# Designing a minibinder against a TusA family sulfurtransferase

The target was a sulfurtransferase of the TusA family from Segnochrobactrum spirostomi. Its site combined a helical surface, bearing both nonpolar and charged side chains, with neighbouring strands and a loop.

Target sequence: MQADAPLLDLLGLRCPLPVMRMRAALAEAAAGSRLVIRVNDPLAAVDIPHACREDGHAARLVTRDGTALTFEVRKRI

The starting design was an 84-residue minibinder: SSGKLSEREFRRAHKRALSMAESVAMVQGDKEAKELAEKLRKAKTKREAKKVAKEIEKYLKRNMPEHASAIMNHEAFTMLLEAQ

Computed backbone of the complex, before any changes:
Amino acid sequence: MQADAPLLDLLGLRCPLPVMRMRAALAEAAAGSRLVIRVNDPLAAVDIPHACREDGHAARLVTRDGTALTFEVRKRI
Amino acid sequence: SSGKLSEREFRRAHKRALSMAESVAMVQGDKEAKELAEKLRKAKTKREAKKVAKEIEKYLKRNMPEHASAIMNHEAFTMLLEAQ
Repeated sequence: MQADAPLLDLLGLRCPLPVMRMRAALAEAAAGSRLVIRVNDPLAAVDIPHACREDGHAARLVTRDGTALTFEVRKRI
Repeated sequence: SSGKLSEREFRRAHKRALSMAESVAMVQGDKEAKELAEKLRKAKTKREAKKVAKEIEKYLKRNMPEHASAIMNHEAFTMLLEAQ
């Protein structure tokens, strides 16, 4: 997985754009594939995991740097 | 929103706030955050949920100061904090 998962860079975007962009990217992705997402909207800390649970995807935190968070998201099967 | 919260509104706010607390626990990864999410999950009444929401606010101000205001100003938490 590591460096070969695609990166969706959403720094600077505010609600509702980070979740919208993530959902659009995941709609194009193969089932079970991974997406790395960078966000720094303070609400994205709760919105990204929530949207993933709502849609059936898995999310995990990879890194945190102040408000900036990097998640790895795996699209449901 | 202030003063009175119907049972249906409470259940909706509680469900959303619980998901947010679970997200906080995932981001932070520490025992306190996980315990707070569990306490909120077990809070069956408006009074219990409000008490836990206040504990979550204190936790966020200490441990996620850059996120605390945005999270606590979300409608789900403001509804729980104002519940009667």

Every structure and every effect on binding described here was predicted by computation, not measured. Each step was made on the best design so far, called the baseline, and was compared with it.

## Helix 1 and the interface loops

Step 1 changed the binder's Ser19 to Met, Ser23 to Ala, Ala25 to Val and His67 to Met. With these substitutions, affinity for the target was predicted to decrease. Ser19, in helix 1, had made hydrogen bonds to the target's His50 and Arg53. Among the binder's loop residues, Ser23 had bonded to the target's Arg53 and Val46 backbone, His67 had rested against target Pro42, Ala45 and Thr67, and Ala25 had made no lasting contact.

The variant could not be placed reliably on the target and was dropped. Loss of the serine hydroxyls was a plausible cause, although no substitution was tested alone here.

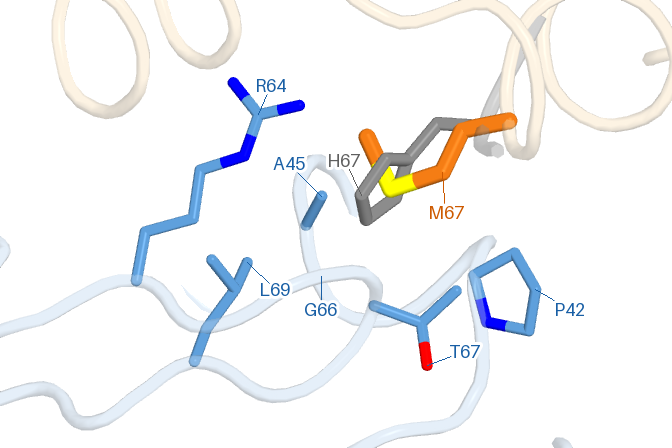
His67 to Met is overlaid on the earlier pose near target Pro42, Ala45 and Thr67, with the old side chain gray, the new one orange and target residues blue. In every panel, a dashed line is a polar contact in that particular model; the discussion ignores those that don't recur across predictions.

In step 2, the variant with binder Arg16 to Lys, Ser19 to Asn, Val27 to Ala and Glu66 to Gln was predicted to be affinity-lowering. Arg16, in helix 1, had formed a salt bridge with target Asp47 and a hydrogen bond to target His50. In the loops, Val27 had leaned on target Phe71, and Glu66 had formed a salt bridge with target Arg64.

No dependable binding geometry emerged, and the baseline stood. Even conservative substitutions alter reach, bulk or charge, and here their costs may have added up.

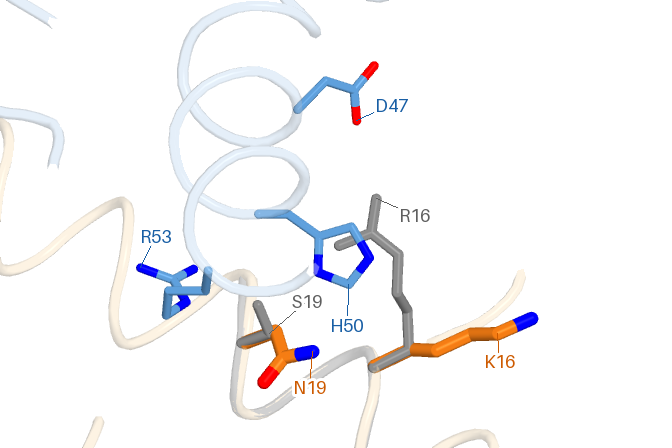
Ser19 to Asn and Arg16 to Lys are overlaid on the earlier pose beside target Asp47, His50 and Arg53.

Step 3 engineered Arg16 to Gln, Glu22 to Trp, Asn63 to Tyr and His67 to Tyr into the binder, and the target was expected to find it a looser partner. Glu22 in helix 1 and Asn63 in helix 3 had only grazed the target's Arg53 and Arg64, respectively. Glutamine could not reproduce the salt bridge to target Asp47, and tyrosine may have been too large for the space His67 had occupied beside target Pro42 and Ala45. These remained inferences, because the variant's placement was uncertain. It was not kept.

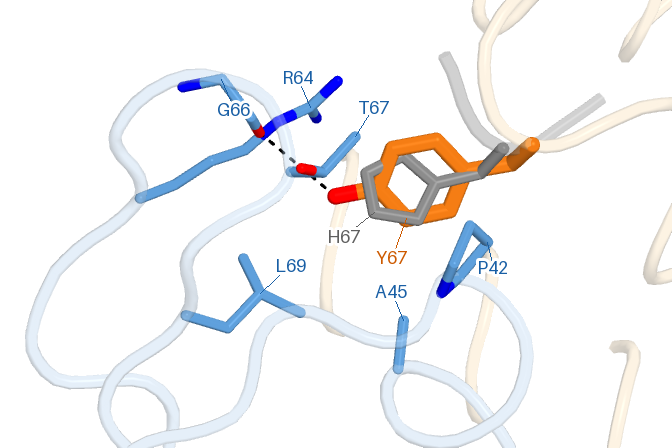
His67 to Tyr is shown near target Pro42, Ala45, Thr67 and Leu69.

Step 4 combined binder Ser19 to Asn, Glu22 to Met, Ser23 to Ala and Val27 to Asp, and the computed affinity fell. The model settled on no clear arrangement of the chains. Alanine lacked the hydrogen-bonding hydroxyl of Ser23, while aspartate put a charge where valine had met target Phe71. Stripping water from a charge without giving it a partner is costly, so either change could have contributed. The starting design remained the baseline.

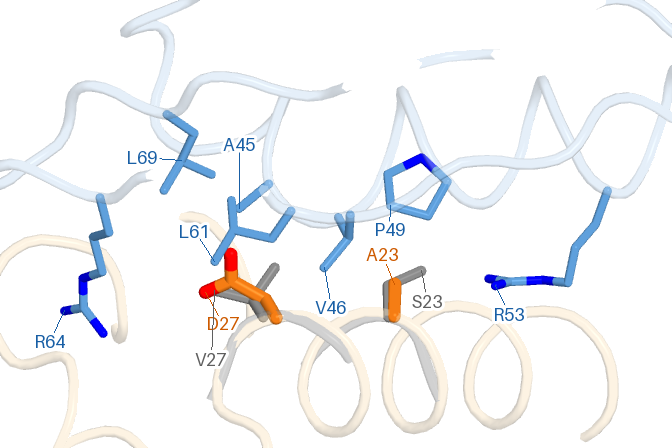
Ser23 to Ala and Val27 to Asp are overlaid on the earlier pose near target Val46, Pro49, Arg53 and Leu61.

In step 5, the prediction classed binder Met26 to Asp with Glu66 to Leu as affinity-lowering. Met26, a loop residue, had lain against the target's Pro49, Arg60 and Phe71, while Glu66 had paired with target Arg64 and touched target Thr67. The substitutions thus placed a charge at a largely nonpolar contact and removed one from a salt bridge. Either mismatch might explain why no trustworthy complex was obtained, and the pair was discarded.

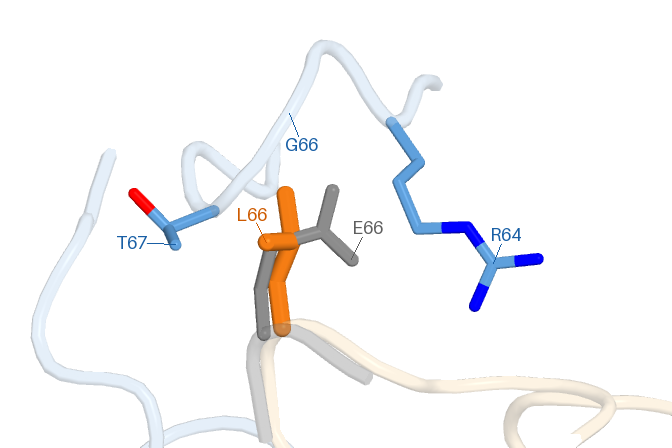
Glu66 to Leu is shown beside target Arg64, Gly66 and Thr67.

## Helix 1 against the target's helical surface

Step 6 introduced Glu22 to Arg alone, and the target was predicted to find the binder a tighter partner. Both side chains merely brushed target Arg53, and elsewhere the binder's Arg16 lost its hydrogen bond to target His50. The contacts therefore did not explain the benefit of this charge reversal. Arg22 entered the baseline.

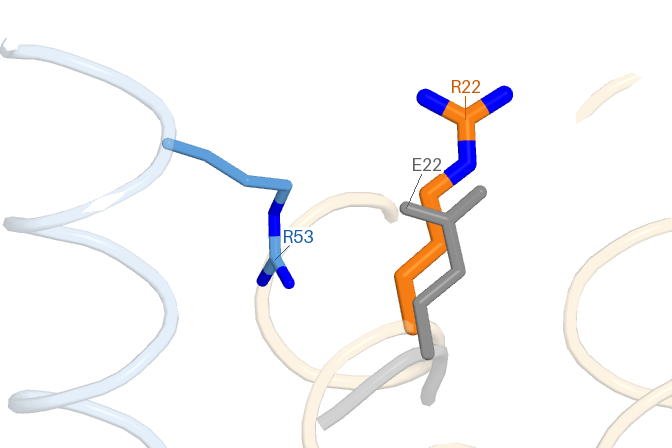
Glu22 to Arg is shown next to target Arg53.

When step 7 changed the binder's Met20 to His, affinity was expected to decrease. This helix 1 position lay against target Val46 both before and after. Flexible, nonpolar methionine probably suited the valine better than a rigid, more polar ring did, so the contact may have survived with a poorer fit. Met20 was retained.

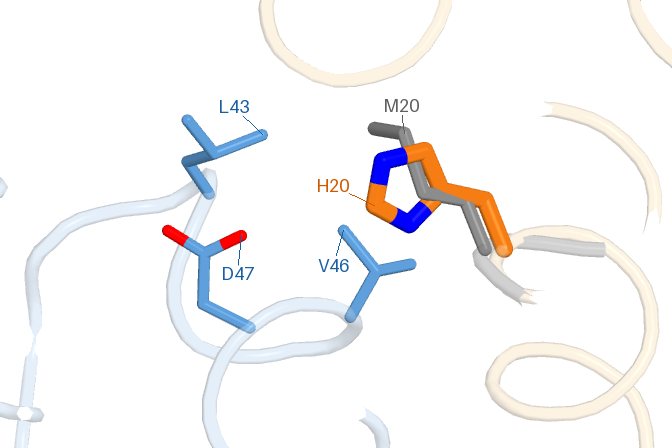
Met20 to His is shown with target Leu43, Val46 and Asp47.

The step 8 variant, binder Arg16 to Asp, was computed to be strongly affinity-lowering. In this baseline Arg16 only skimmed target His50, so lost contacts alone hardly accounted for the effect. In the starting design, however, it had reached target Asp47, and an aspartate near that residue could have been repelled. The variant had no reliable bound position and was set aside.

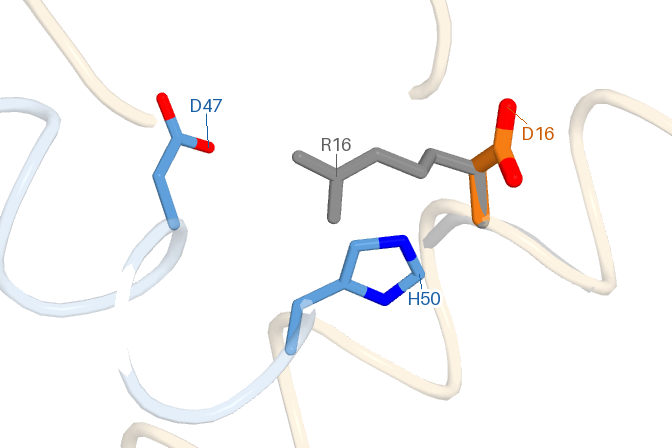
Arg16 to Asp is overlaid on the earlier pose beside target Asp47 and His50.

## The end of helix 1 and the adjoining loop

Step 9 built Met26 to Trp into the binder, which was predicted to become a far looser partner. Met26 had nestled among the target's Pro49, Ala59, Arg60 and Phe71, whereas the tryptophan variant could not be positioned with confidence. Both residues are hydrophobic, but a broad, rigid indole may not have fitted where a slender chain could bend. Methionine stayed.

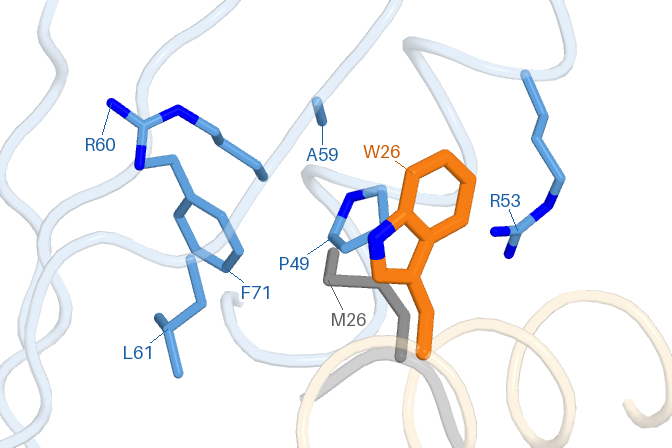
Met26 to Trp is overlaid on the earlier pose among target Pro49, Ala59, Arg60 and Phe71.

With binder Ser23 to Ala alone, in step 10, predicted affinity dropped sharply. Serine had sat against target Val46 and Pro49 while forming hydrogen bonds to the target's Val46 backbone and Arg53. Removing just its hydroxyl left the complex poorly defined, suggesting that this polar group helped to anchor the loop. The same loss may have contributed in steps 1 and 4. Ser23 was kept.

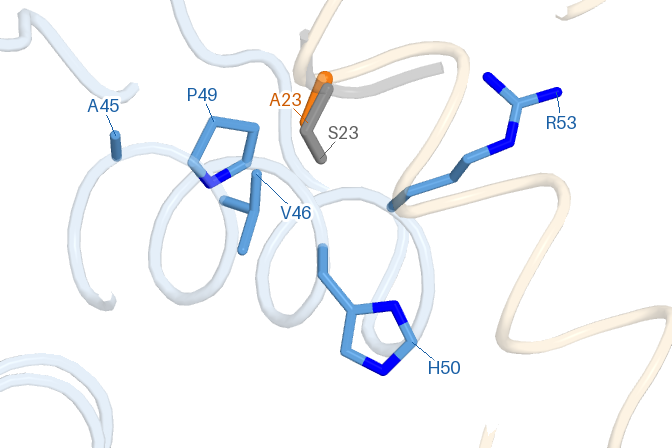
Ser23 to Ala is shown with target Ala45, Val46, Pro49 and Arg53.

In step 11, the variant pairing binder Arg22 to Gln with Ala25 to Val was modelled as affinity-enhancing. Glutamine, like arginine, scarcely reached target Arg53, and position 25 had no stable target contact with either side chain. The contacts offered no explanation, and neither substitution could be credited separately. Both were carried forward.

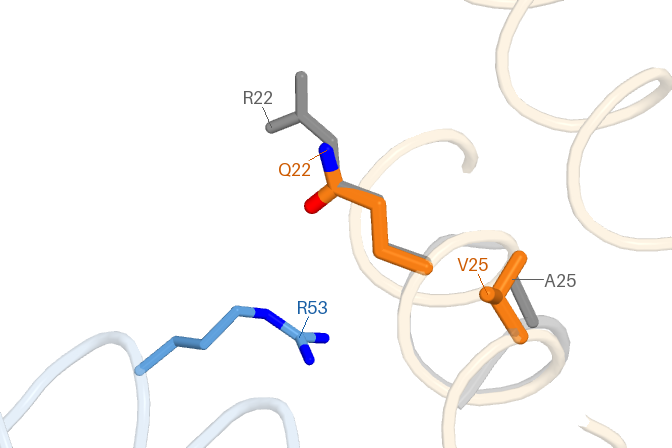
Arg22 to Gln and Ala25 to Val are shown with target Arg53.

Step 12 put Gln22 to Leu and Ser23 to Thr into the binder, and the target was expected to hold it much more loosely. Gln22 had been marginal to the interface, but Ser23 had still been hydrogen-bonded and fitted closely against target Val46 and Pro49. Threonine keeps a hydroxyl but adds a methyl branch, which may have crowded that spot. With no credible pose and a second substitution present, this could not be established. The baseline was unchanged.

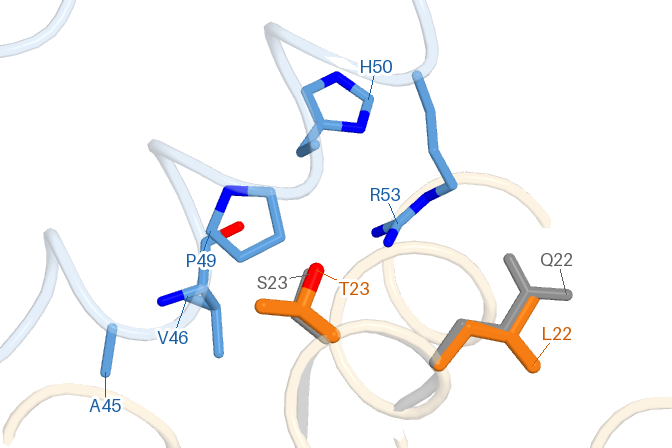
Ser23 to Thr and Gln22 to Leu are overlaid on the earlier pose near target Val46, Pro49 and Arg53.

Step 13 changed the binder's Val24 to Pro, and affinity was predicted to increase greatly. Valine had made only glancing contact with target Val46, whereas proline settled against target Pro49 and Arg60. Its neighbours in the loop changed partners too. Ser23 exchanged its earlier hydrogen bonds for bonding to the backbone of target Ala45, Val25 came to rest on target Ala45 and Leu69, and Met26 left target Pro49.

Proline restricts the backbone, and it may have favored a loop shape that brought the previously idle Val25 onto a nonpolar surface. This variant became the baseline.

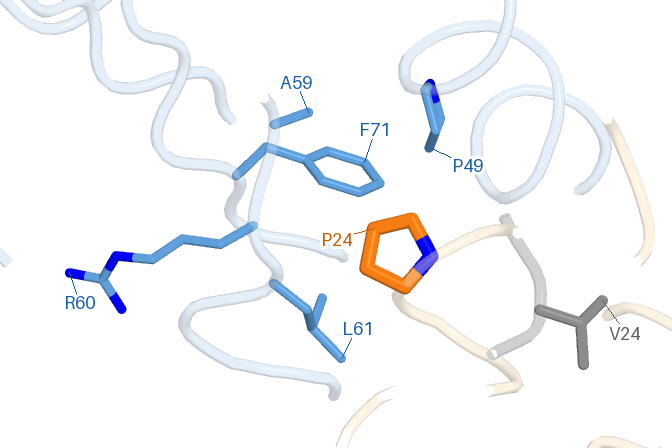
Val24 to Pro is shown near target Pro49, Arg60 and Phe71, with the old binder overlaid on the new pose.

## Helix 4 and the wider interface

In step 14, binder Ala70 to Met was predicted to be severely affinity-lowering. Ala70, in helix 4, had fitted against the target's Pro42 and Leu43, and the variant gave no convincing complex. Where a methyl group already reaches the target, a longer side chain may push the surfaces apart. Alanine was retained.

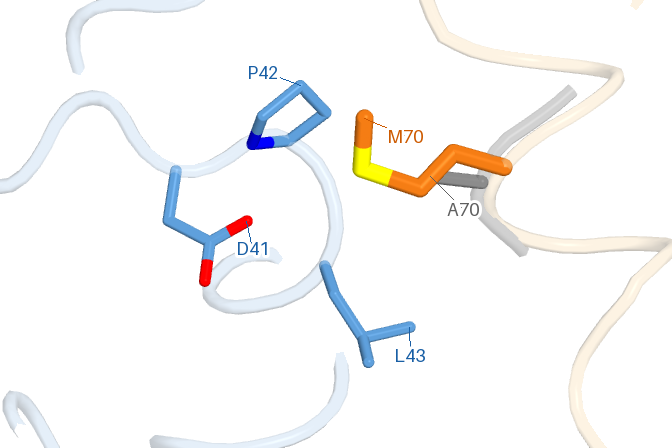
Ala70 to Met is overlaid on the earlier pose beside target Asp41, Pro42 and Leu43.

Step 15 introduced Pro24 to Leu and His74 to Leu, making the binder a far looser partner in the prediction. Position 74, in a loop, touched target Leu43 with either side chain. Leu24, however, lay on target Val46 instead of Pro49 and Arg60. The binder's Ser23 reverted to its earlier hydrogen bonds, Met26 returned to target Pro49, Val25 lost target Ala45, and Ser19 no longer pressed against target His50.

This near reversal of step 13 pointed to the loss of proline, although a cost at position 74 could not be excluded. Neither substitution was kept.

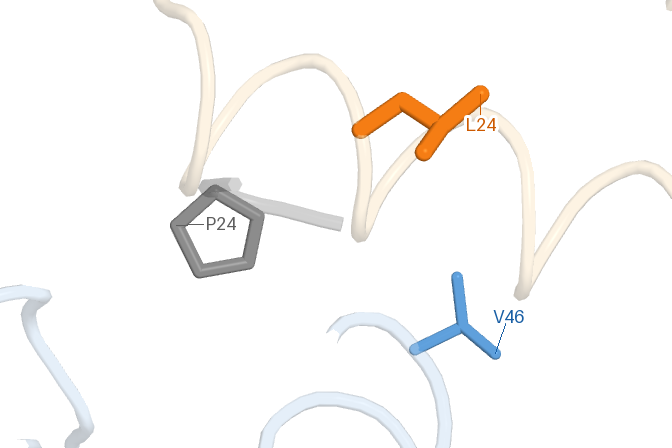
Pro24 to Leu is shown beside target Val46, with the old binder overlaid on the new pose.

Step 16 combined binder Arg16 to His, Asn63 to Ala, Met64 to Leu and Thr78 to Lys, and the computed affinity rose. In this baseline Arg16 had formed a salt bridge with target Asp47. Histidine gave that up but stayed against target His50 and gained a hydrogen bond to it. Ala63 lost the backbone hydrogen bond that asparagine had made with target Arg64, while the loop residue Leu64 lay against that arginine, which methionine had hardly touched. Position 78, in helix 5, made no persistent contact before or after.

A closer fit at the target's His50 and Arg64 may have outweighed the lost polar interactions, but the gain could be assigned only to the whole set, which was adopted.

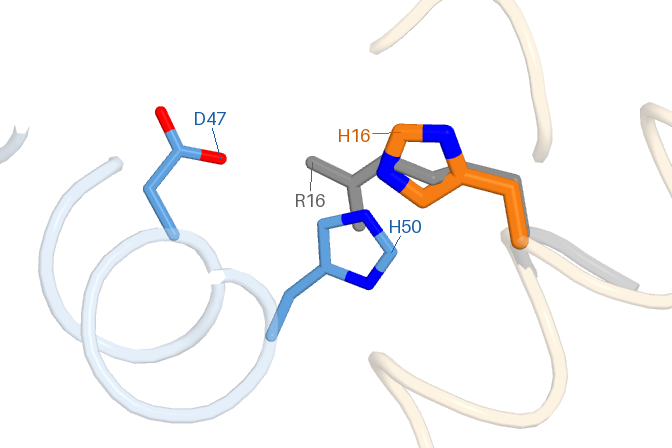
Arg16 to His is shown with target Asp47 and His50.

## What this target wants from a binder

The design from step 16 was the best overall and was predicted to bind far better than the start. It carried Arg16 to His, Glu22 to Gln, Val24 to Pro, Ala25 to Val, Asn63 to Ala, Met64 to Leu and Thr78 to Lys, and its interface was modelled with confidence.

Final sequence: SSGKLSEREFRRAHKHALSMAQSPVMVQGDKEAKELAEKLRKAKTKREAKKVAKEIEKYLKRALPEHASAIMNHEAFKMLLEAQ

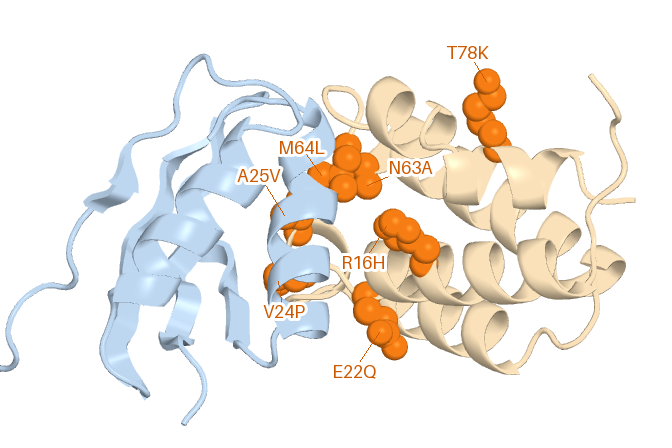
The whole final complex is shown with the target pale blue, the binder pale orange and the side chains that differ from the start as orange spheres.

The predictions most clearly favored a precisely shaped loop after the binder's helix 1. It had a small hydroxyl side chain at position 23 to bond with the target backbone, and proline at 24 against target Pro49 and Arg60. In that arrangement, nonpolar Val25 covered the target's Ala45, Leu61, Leu69 and Phe71, and Gln28 bonded to the backbone of target Leu61.

Along helix 1, the favored design offered hydrogen-bonding His16 and Ser19 to target His50, and nonpolar Met20 to target Val46. Further along the binder, Leu64 and acidic Glu66 met target Arg64, while His67, a small Ala70, Ile71 and His74 covered the target's patch of Pro42, Leu43, Ala45 and Val46. Several of these roles rested on contacts or combined substitutions only.

Single substitutions in the binder argued against an acid at position 16, histidine at 20, loss of the hydroxyl at 23, and added bulk at 70 or, in the earlier loop arrangement, at 26. Overall, the predictions favored close fit and well-placed hydrogen bonds over larger side chains.